Nanobody substitutions against ATP synthase subunit delta

The site on ATP synthase subunit delta from Erysipelothrix posed a problem of mixed chemistry. Its helices, strands and a short loop placed glutamates and lysines among hydrophobic side chains, so a binder had to cover nonpolar surface while leaving charged groups with water or a partner. All structures and binding outcomes here came from a structure prediction model, and none was measured in an experiment.

Target sequence: MLMIISTKVYAEALYQVGVETRKPLEFYEALQTFQEFLNDEEFNRIMVATFLDQNALTPVWNELGKIFPQEVVKFLGMIQDAKLMSDFSRVLREYRDFLEEGKHLNVVEVTSPKVLTEDEKGQLMHNLKTRYEGVFEVAYHVDDSLINGLVVRVNHDIYDTSIKSKLDRILNQGGLENE

Starting nanobody: QVQLQESGGGLVQAGGSLRLSCAASERTFSDYAMGWFRQGPGKEREFAAAIGRAGISTYYADSVKGRFTISRDNDKNTVYLQMNSLKPDDTAVYYCAALGSVPISALRRREAYDYWGQGTQVTVSS

Predicted complex (target, then binder):
Amino acid sequence: MLMIISTKVYAEALYQVGVETRKPLEFYEALQTFQEFLNDEEFNRIMVATFLDQNALTPVWNELGKIFPQEVVKFLGMIQDAKLMSDFSRVLREYRDFLEEGKHLNVVEVTSPKVLTEDEKGQLMHNLKTRYEGVFEVAYHVDDSLINGLVVRVNHDIYDTSIKSKLDRILNQGGLENE
Amino acid sequence: QVQLQESGGGLVQAGGSLRLSCAASERTFSDYAMGWFRQGPGKEREFAAAIGRAGISTYYADSVKGRFTISRDNDKNTVYLQMNSLKPDDTAVYYCAALGSVPISALRRREAYDYWGQGTQVTVSS
């Protein structure tokens, strides 16, 4: 019986190559772009098919090589050969987790009682960039059940704060406050 | 803070071409995805095109696909929108925007963008 290599092992291997070549975030953009291609029903069907011979996909790899790093194209071929393409969304998520662990990516979720203005979003982004290295993945949510305050999650930390004074404390003074 | 300044707008006849530029003042420009949005008379600001940080991801509104091309030059802190085969319906103020977050799913959504330029007018005469 063959030992099935997990999607996490594949994602980790690509991440290590990305770090060694100083392109881990470029690889992430390519993986995200490929996931968008997989949202097309016909392309998805072709890529997850197990009956195609190796040569049937050569035109696909050649076209991807025009825009993706070669390391990513090779990786996608390995995923397809291992019959893991139907699990690609998990591969992408696992690669993102390695980016987060390596501090290349900060995951931020912002929940507010009403939609933040453009100025408020810009100020938040500015404050995040002064405190954290790397790039950011920010999701904004409105929860009108919040009476006051802003809930900001940065990576594994959660800040439940009044709108202005708690946000200033989190971003400007380095203090962490659960609740 | 990212300051964005659009240029290249103007008056053009239908079928013509324009190239818009958006210059950014931020040294970490390569950390931002970039988008072009447009607002026609009496309309809401709508997505036109976007490009990822590395230039790998590009997206276009259906109404401009095949006619517009977005590109970026990170050495010059500039994003471009090449607009070909212009139609009167393309008349709008065109806004450059920067997105500091990396998920490409947000590139089409106006609400995801953190910084905006002042806009440049494009007018396409029939």

Residues were numbered sequentially along each chain, without an antibody numbering scheme. Each candidate was compared with the parent sequence, the best design up to that point.

The first candidate carried Pro103Leu + Ile104Glu in CDR3. The proline had rested against target Glu137, and the isoleucine against target Gln32 and Glu36. Predicted binding was much weaker, and no reliable binding arrangement emerged. A carboxylate near target Glu36 may have been repelled, although the two substitutions were not separated.

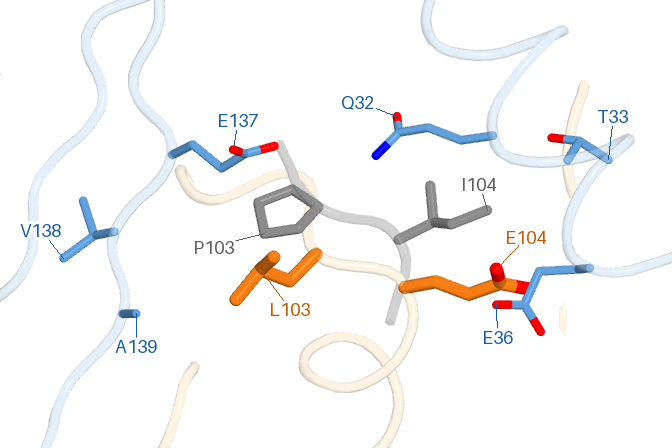
Pro103Leu + Ile104Glu overlaid on the parent pose near target Gln32, Glu36 and Glu137, with old side chains gray, new ones orange and target residues blue. The close-ups each come from a single predicted structure, whose polar contacts are dashed; the text goes by what most predictions agree on, which may be fewer bonds.

Ile56Val shortened a CDR2 side chain that lay against target Glu26, Glu29, Ala30 and Phe68, at a position with a backbone hydrogen bond to Glu29. Predicted affinity was far lower. The nanobody could not be placed with confidence, suggesting that even one methylene group mattered for filling this patch.

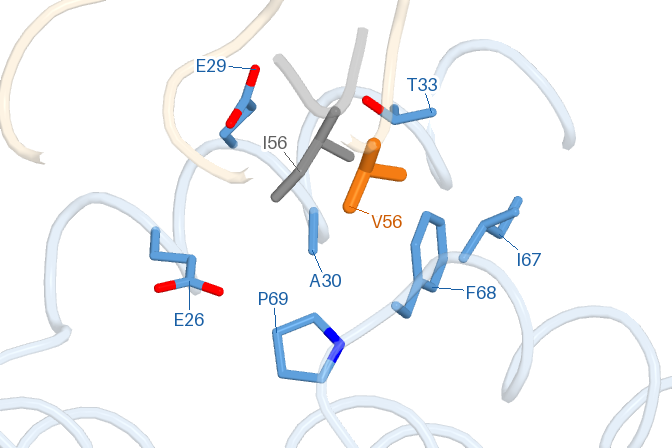
Ile56Val among target Glu26, Glu29, Ala30 and Phe68.

Asp31Arg reversed the charge of a CDR1 residue that touched target Val135. This was a much poorer predicted binder, with no dependable pose. The longer, positive side chain may have been unwelcome near target Lys129.

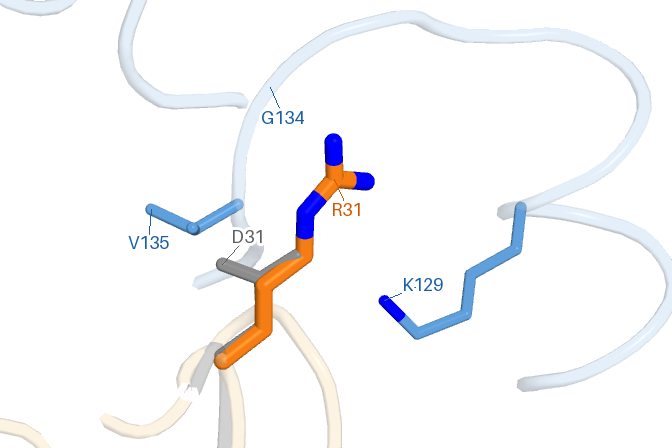
Asp31Arg overlaid on the parent pose beside target Lys129 and Val135.

Ile56Trp + Glu111Asp changed both the isoleucine next to target Ala30 and Phe68 and a CDR3 glutamate with a backbone hydrogen bond to target Lys121. The pair was predicted to destabilize the complex severely, and the binding geometry became uncertain. Tryptophan was plausibly too bulky, though the aspartate could also have contributed.

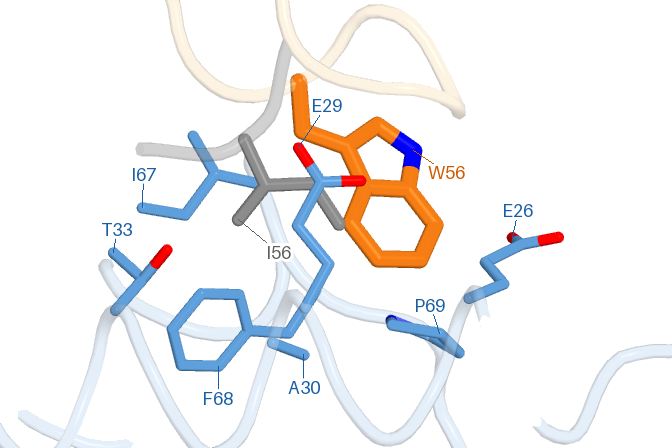
Ile56Trp near target Glu29, Ala30, Phe68 and Pro69.

Ala54Val enlarged a CDR2 residue that touched target Glu26 and made a backbone hydrogen bond to target Glu29. Predicted binding was far weaker. Yet valine kept both interactions and added packing against Glu29, while binder Ile56 reached target Pro69. The contacts did not explain the loss.

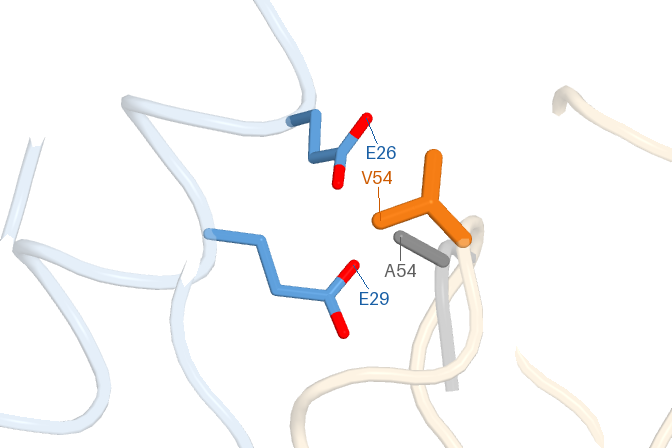
Ala54Val beside target Glu26 and Glu29.

Tyr32Asn replaced a CDR1 ring that leaned on target Lys129. Predicted affinity was lower. Asparagine made no persistent contact with the target, probably because it was too short to reach the lysine.

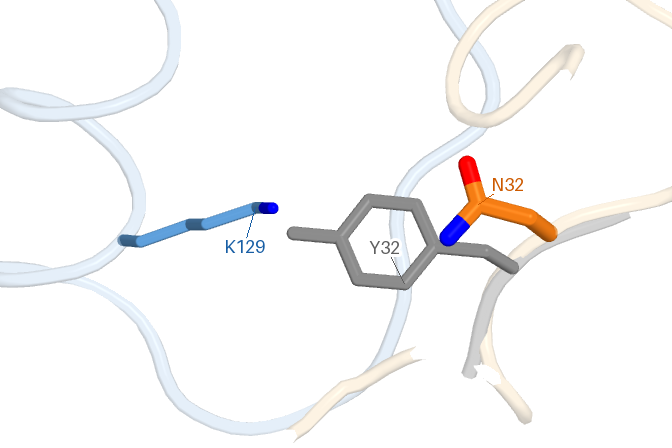
Tyr32Asn beside target Lys129.

Ala54Phe + Val102His altered the alanine beside target Glu26 and a CDR3 valine that touched target Val135 and Glu137 and paired backbones with Phe136. The candidate was a better predicted binder and became the parent sequence. Phe54 spread across target Leu25, Glu26 and Glu29, keeping its backbone hydrogen bond. His102 retained target Val135 and Phe136 but lost Glu137, and binder Tyr32 left target Lys129. Covering the leucine with a ring may have helped, but neither substitution was tested alone.

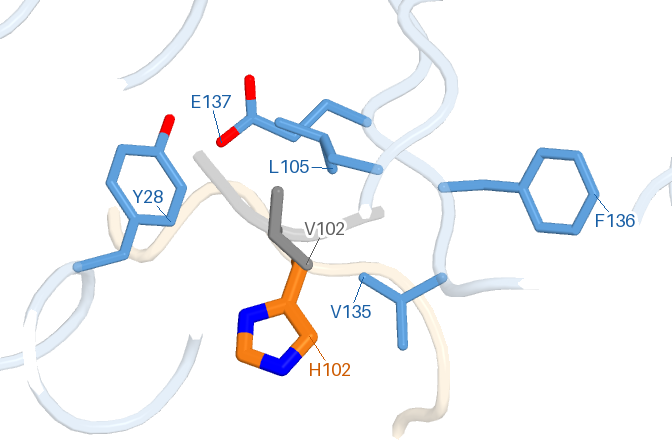
Val102His near target Tyr28, Val135, Phe136 and Glu137.

Gly55Tyr + Ile104Arg replaced a CDR2 glycine that grazed target Glu29 and the isoleucine resting on target Gln32. Predicted binding weakened. This happened although Tyr55 hydrogen-bonded to target Glu26, and Arg104 gained a hydrogen bond to target Thr33 and a salt bridge with target Glu36. These bonds may not have repaid the cost of stripping water from polar groups or losing glycine's backbone freedom.

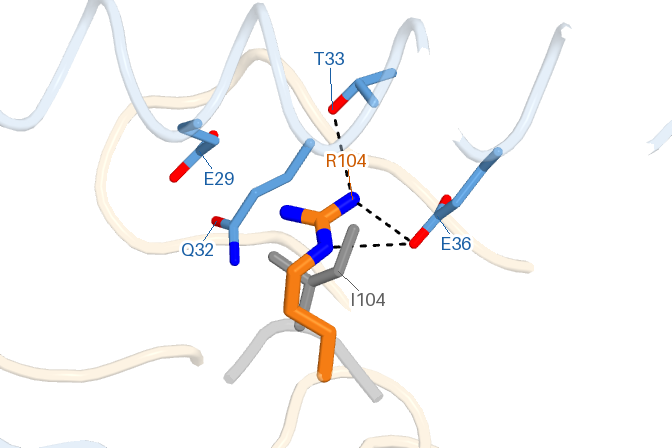
Ile104Arg near target Gln32, Thr33 and Glu36.

Glu111Gly removed a side chain that, in this parent, only brushed target Glu118. Predicted affinity was essentially unchanged, and the parent sequence was kept. Glycine made marginal contact with target Lys121, so the glutamate side chain had apparently contributed little.

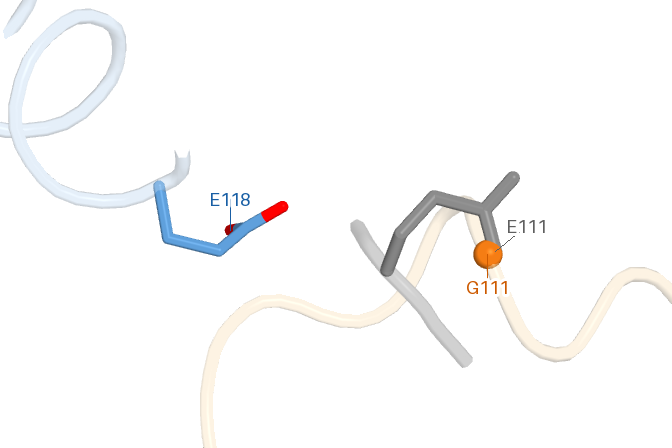
Glu111Gly beside target Glu118.

Phe54Leu + Glu111Lys exchanged the ring covering target Leu25, Glu26 and Glu29 for a branched chain and reversed the charge near target Glu118. The result was a far poorer predicted binder, lacking a credible pose. Since position 111 had tolerated glycine, loss of the ring was a reasonable suspect, but lysine could have done its own harm.

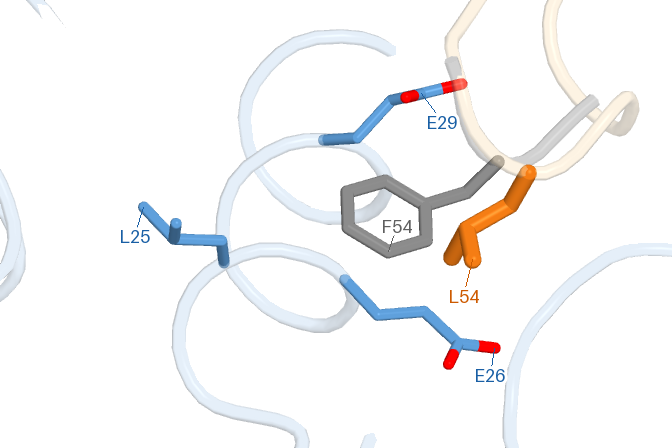
Phe54Leu overlaid on the parent pose near target Leu25, Glu26 and Glu29.

Ser57Ala removed a CDR2 hydroxyl that hydrogen-bonded to target Thr33, from a residue that also lay against target Glu29. The substitution was predicted to stabilize the complex and was carried forward. Alanine lost the Thr33 bond but kept the packing and backbone hydrogen bond with Glu29. Burying the hydroxyl had perhaps cost more than its bond returned.

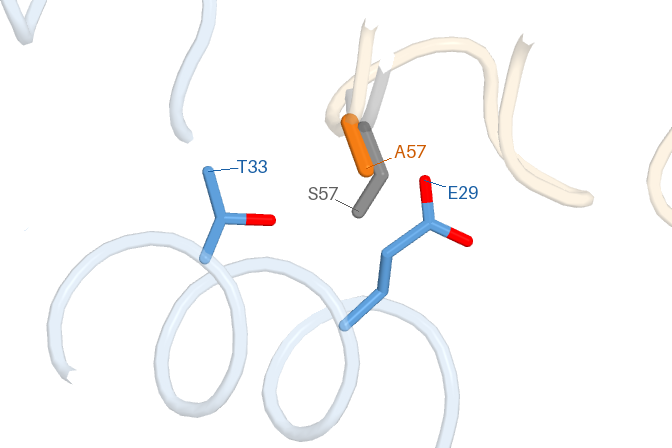
Ser57Ala beside target Glu29 and Thr33.

Pro103Asp put a carboxylate where proline had touched target Glu137. Predicted binding stayed about the same, and the substitution was not retained. Aspartate sat against the like-charged Glu137, while binder His102 traded target Tyr140, its partner in this parent, for Gln32, Val135 and Phe136. Binder Ser101 lost its backbone pairing with target Val138. Gains and losses along the loop may have cancelled.

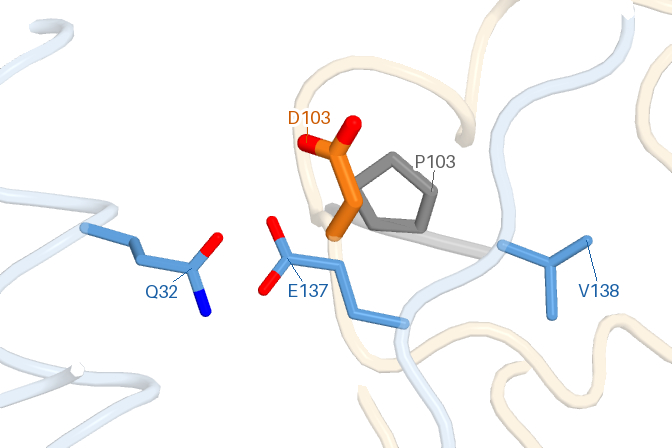
Pro103Asp near target Gln32, Glu137 and Val138.

Ile56Lys introduced a charge where isoleucine nestled among target Glu26, Glu29, Ala30, Phe68 and Pro69. Predicted affinity was much lower. The nanobody shifted, Lys56 lay against target Ile67 instead, and binder Phe54 and Ala57 lost their backbone hydrogen bonds to target Glu29. Despite the neighboring glutamates, this patch seemed to need a hydrophobic group of isoleucine's size and shape.

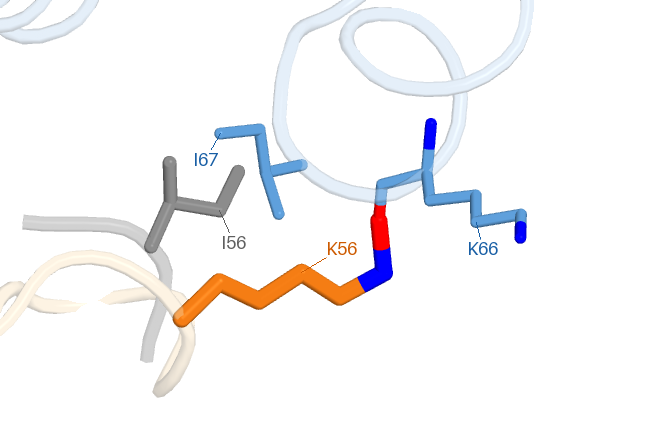
Ile56Lys near target Lys66 and Ile67, with the parent overlaid on the new pose.

Arg53Ile + Ser101Phe changed a CDR2 arginine with a backbone hydrogen bond to target Glu29 and a CDR3 serine that touched and paired backbones with target Val138. The candidate was a comparable predicted binder and was not adopted. Ile53 kept the backbone bond. Phe101 left Val138 for a broad target surface including Leu25, Tyr28, Leu105 and Phe136. The added burial may merely have offset losing the strand pairing or the arginine's charge near an acidic helix.

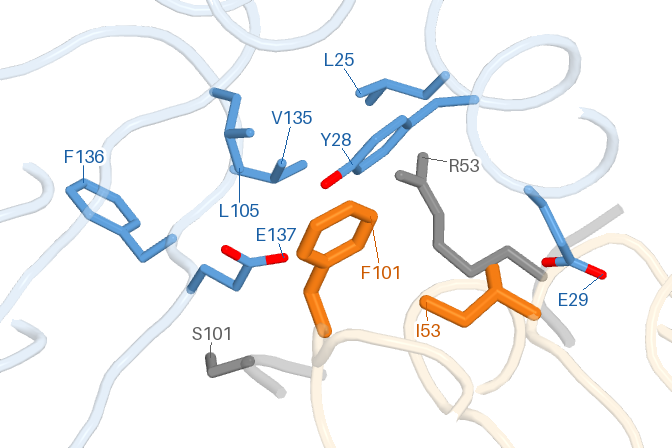
Arg53Ile + Ser101Phe near target Leu25, Tyr28, Glu29, Leu105 and Phe136.

His102Val + Ile104Val restored the original valine where histidine touched target Tyr140, and trimmed the isoleucine lying on target Gln32 and Thr33. Predicted binding was stronger, and both substitutions were kept. Val102 settled against target Tyr28 and Val135 and paired backbones with Phe136, and both valines made backbone hydrogen bonds to target Gln32. Binder Gln1 reached target Gln123 and His126, and binder Tyr32 regained target Lys129, though binder Ser101 lost its backbone pairing. The smaller side chains together probably let CDR3 sit closer.

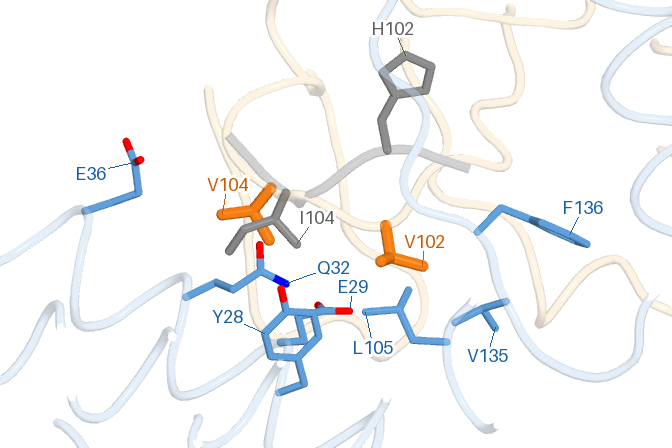
His102Val + Ile104Val near target Tyr28, Gln32, Val135 and Phe136, with the parent overlaid on the new pose.

That candidate was the best overall. It differed from the start by Ala54Phe + Ser57Ala + Ile104Val and was a far better predicted binder, with a confidently modelled interface.

Final nanobody: QVQLQESGGGLVQAGGSLRLSCAASERTFSDYAMGWFRQGPGKEREFAAAIGRFGIATYYADSVKGRFTISRDNDKNTVYLQMNSLKPDDTAVYYCAALGSVPVSALRRREAYDYWGQGTQVTVSS

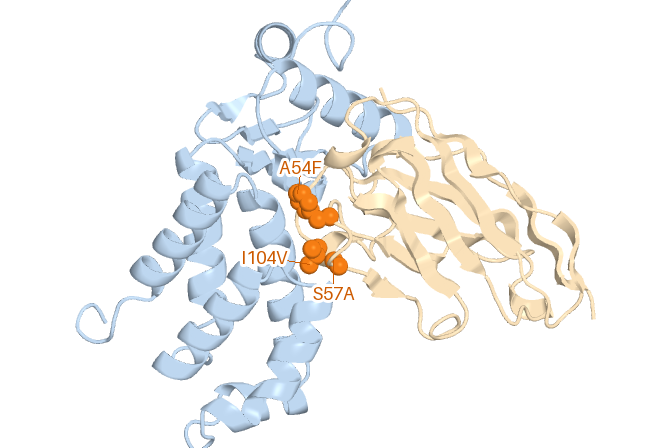
The final complex, with the target pale blue, the binder pale orange and the side chains of Ala54Phe + Ser57Ala + Ile104Val as orange spheres.

For this target, the predictions favored backbone hydrogen bonds supported by closely fitting nonpolar side chains. In CDR2, binder positions 53, 54, 56 and 57 all made backbone bonds to target Glu29. The preferred side chains were isoleucine at 56, alanine at 57 and, on evidence from paired substitutions, phenylalanine at 54. In CDR3, compact valines at 102 and 104 together suited the surface between target Gln32 and Phe136. Binder Asp31 and Tyr32 were worth keeping, ending respectively in a salt bridge and a packing contact with target Lys129. Binder Arg45 and Arg108 paired with target Glu118 and Glu36 but were never varied, while positions 103 and 111 tolerated aspartate and glycine, respectively.

The predictions argued against shortening or charging binder Ile56, and against valine at 54, arginine at 31 or asparagine at 32. Tryptophan at 56, leucine at 54 and either charge at 104 were also disfavored, though only tested in pairs. Extra contacts alone were an unreliable guide to higher predicted affinity.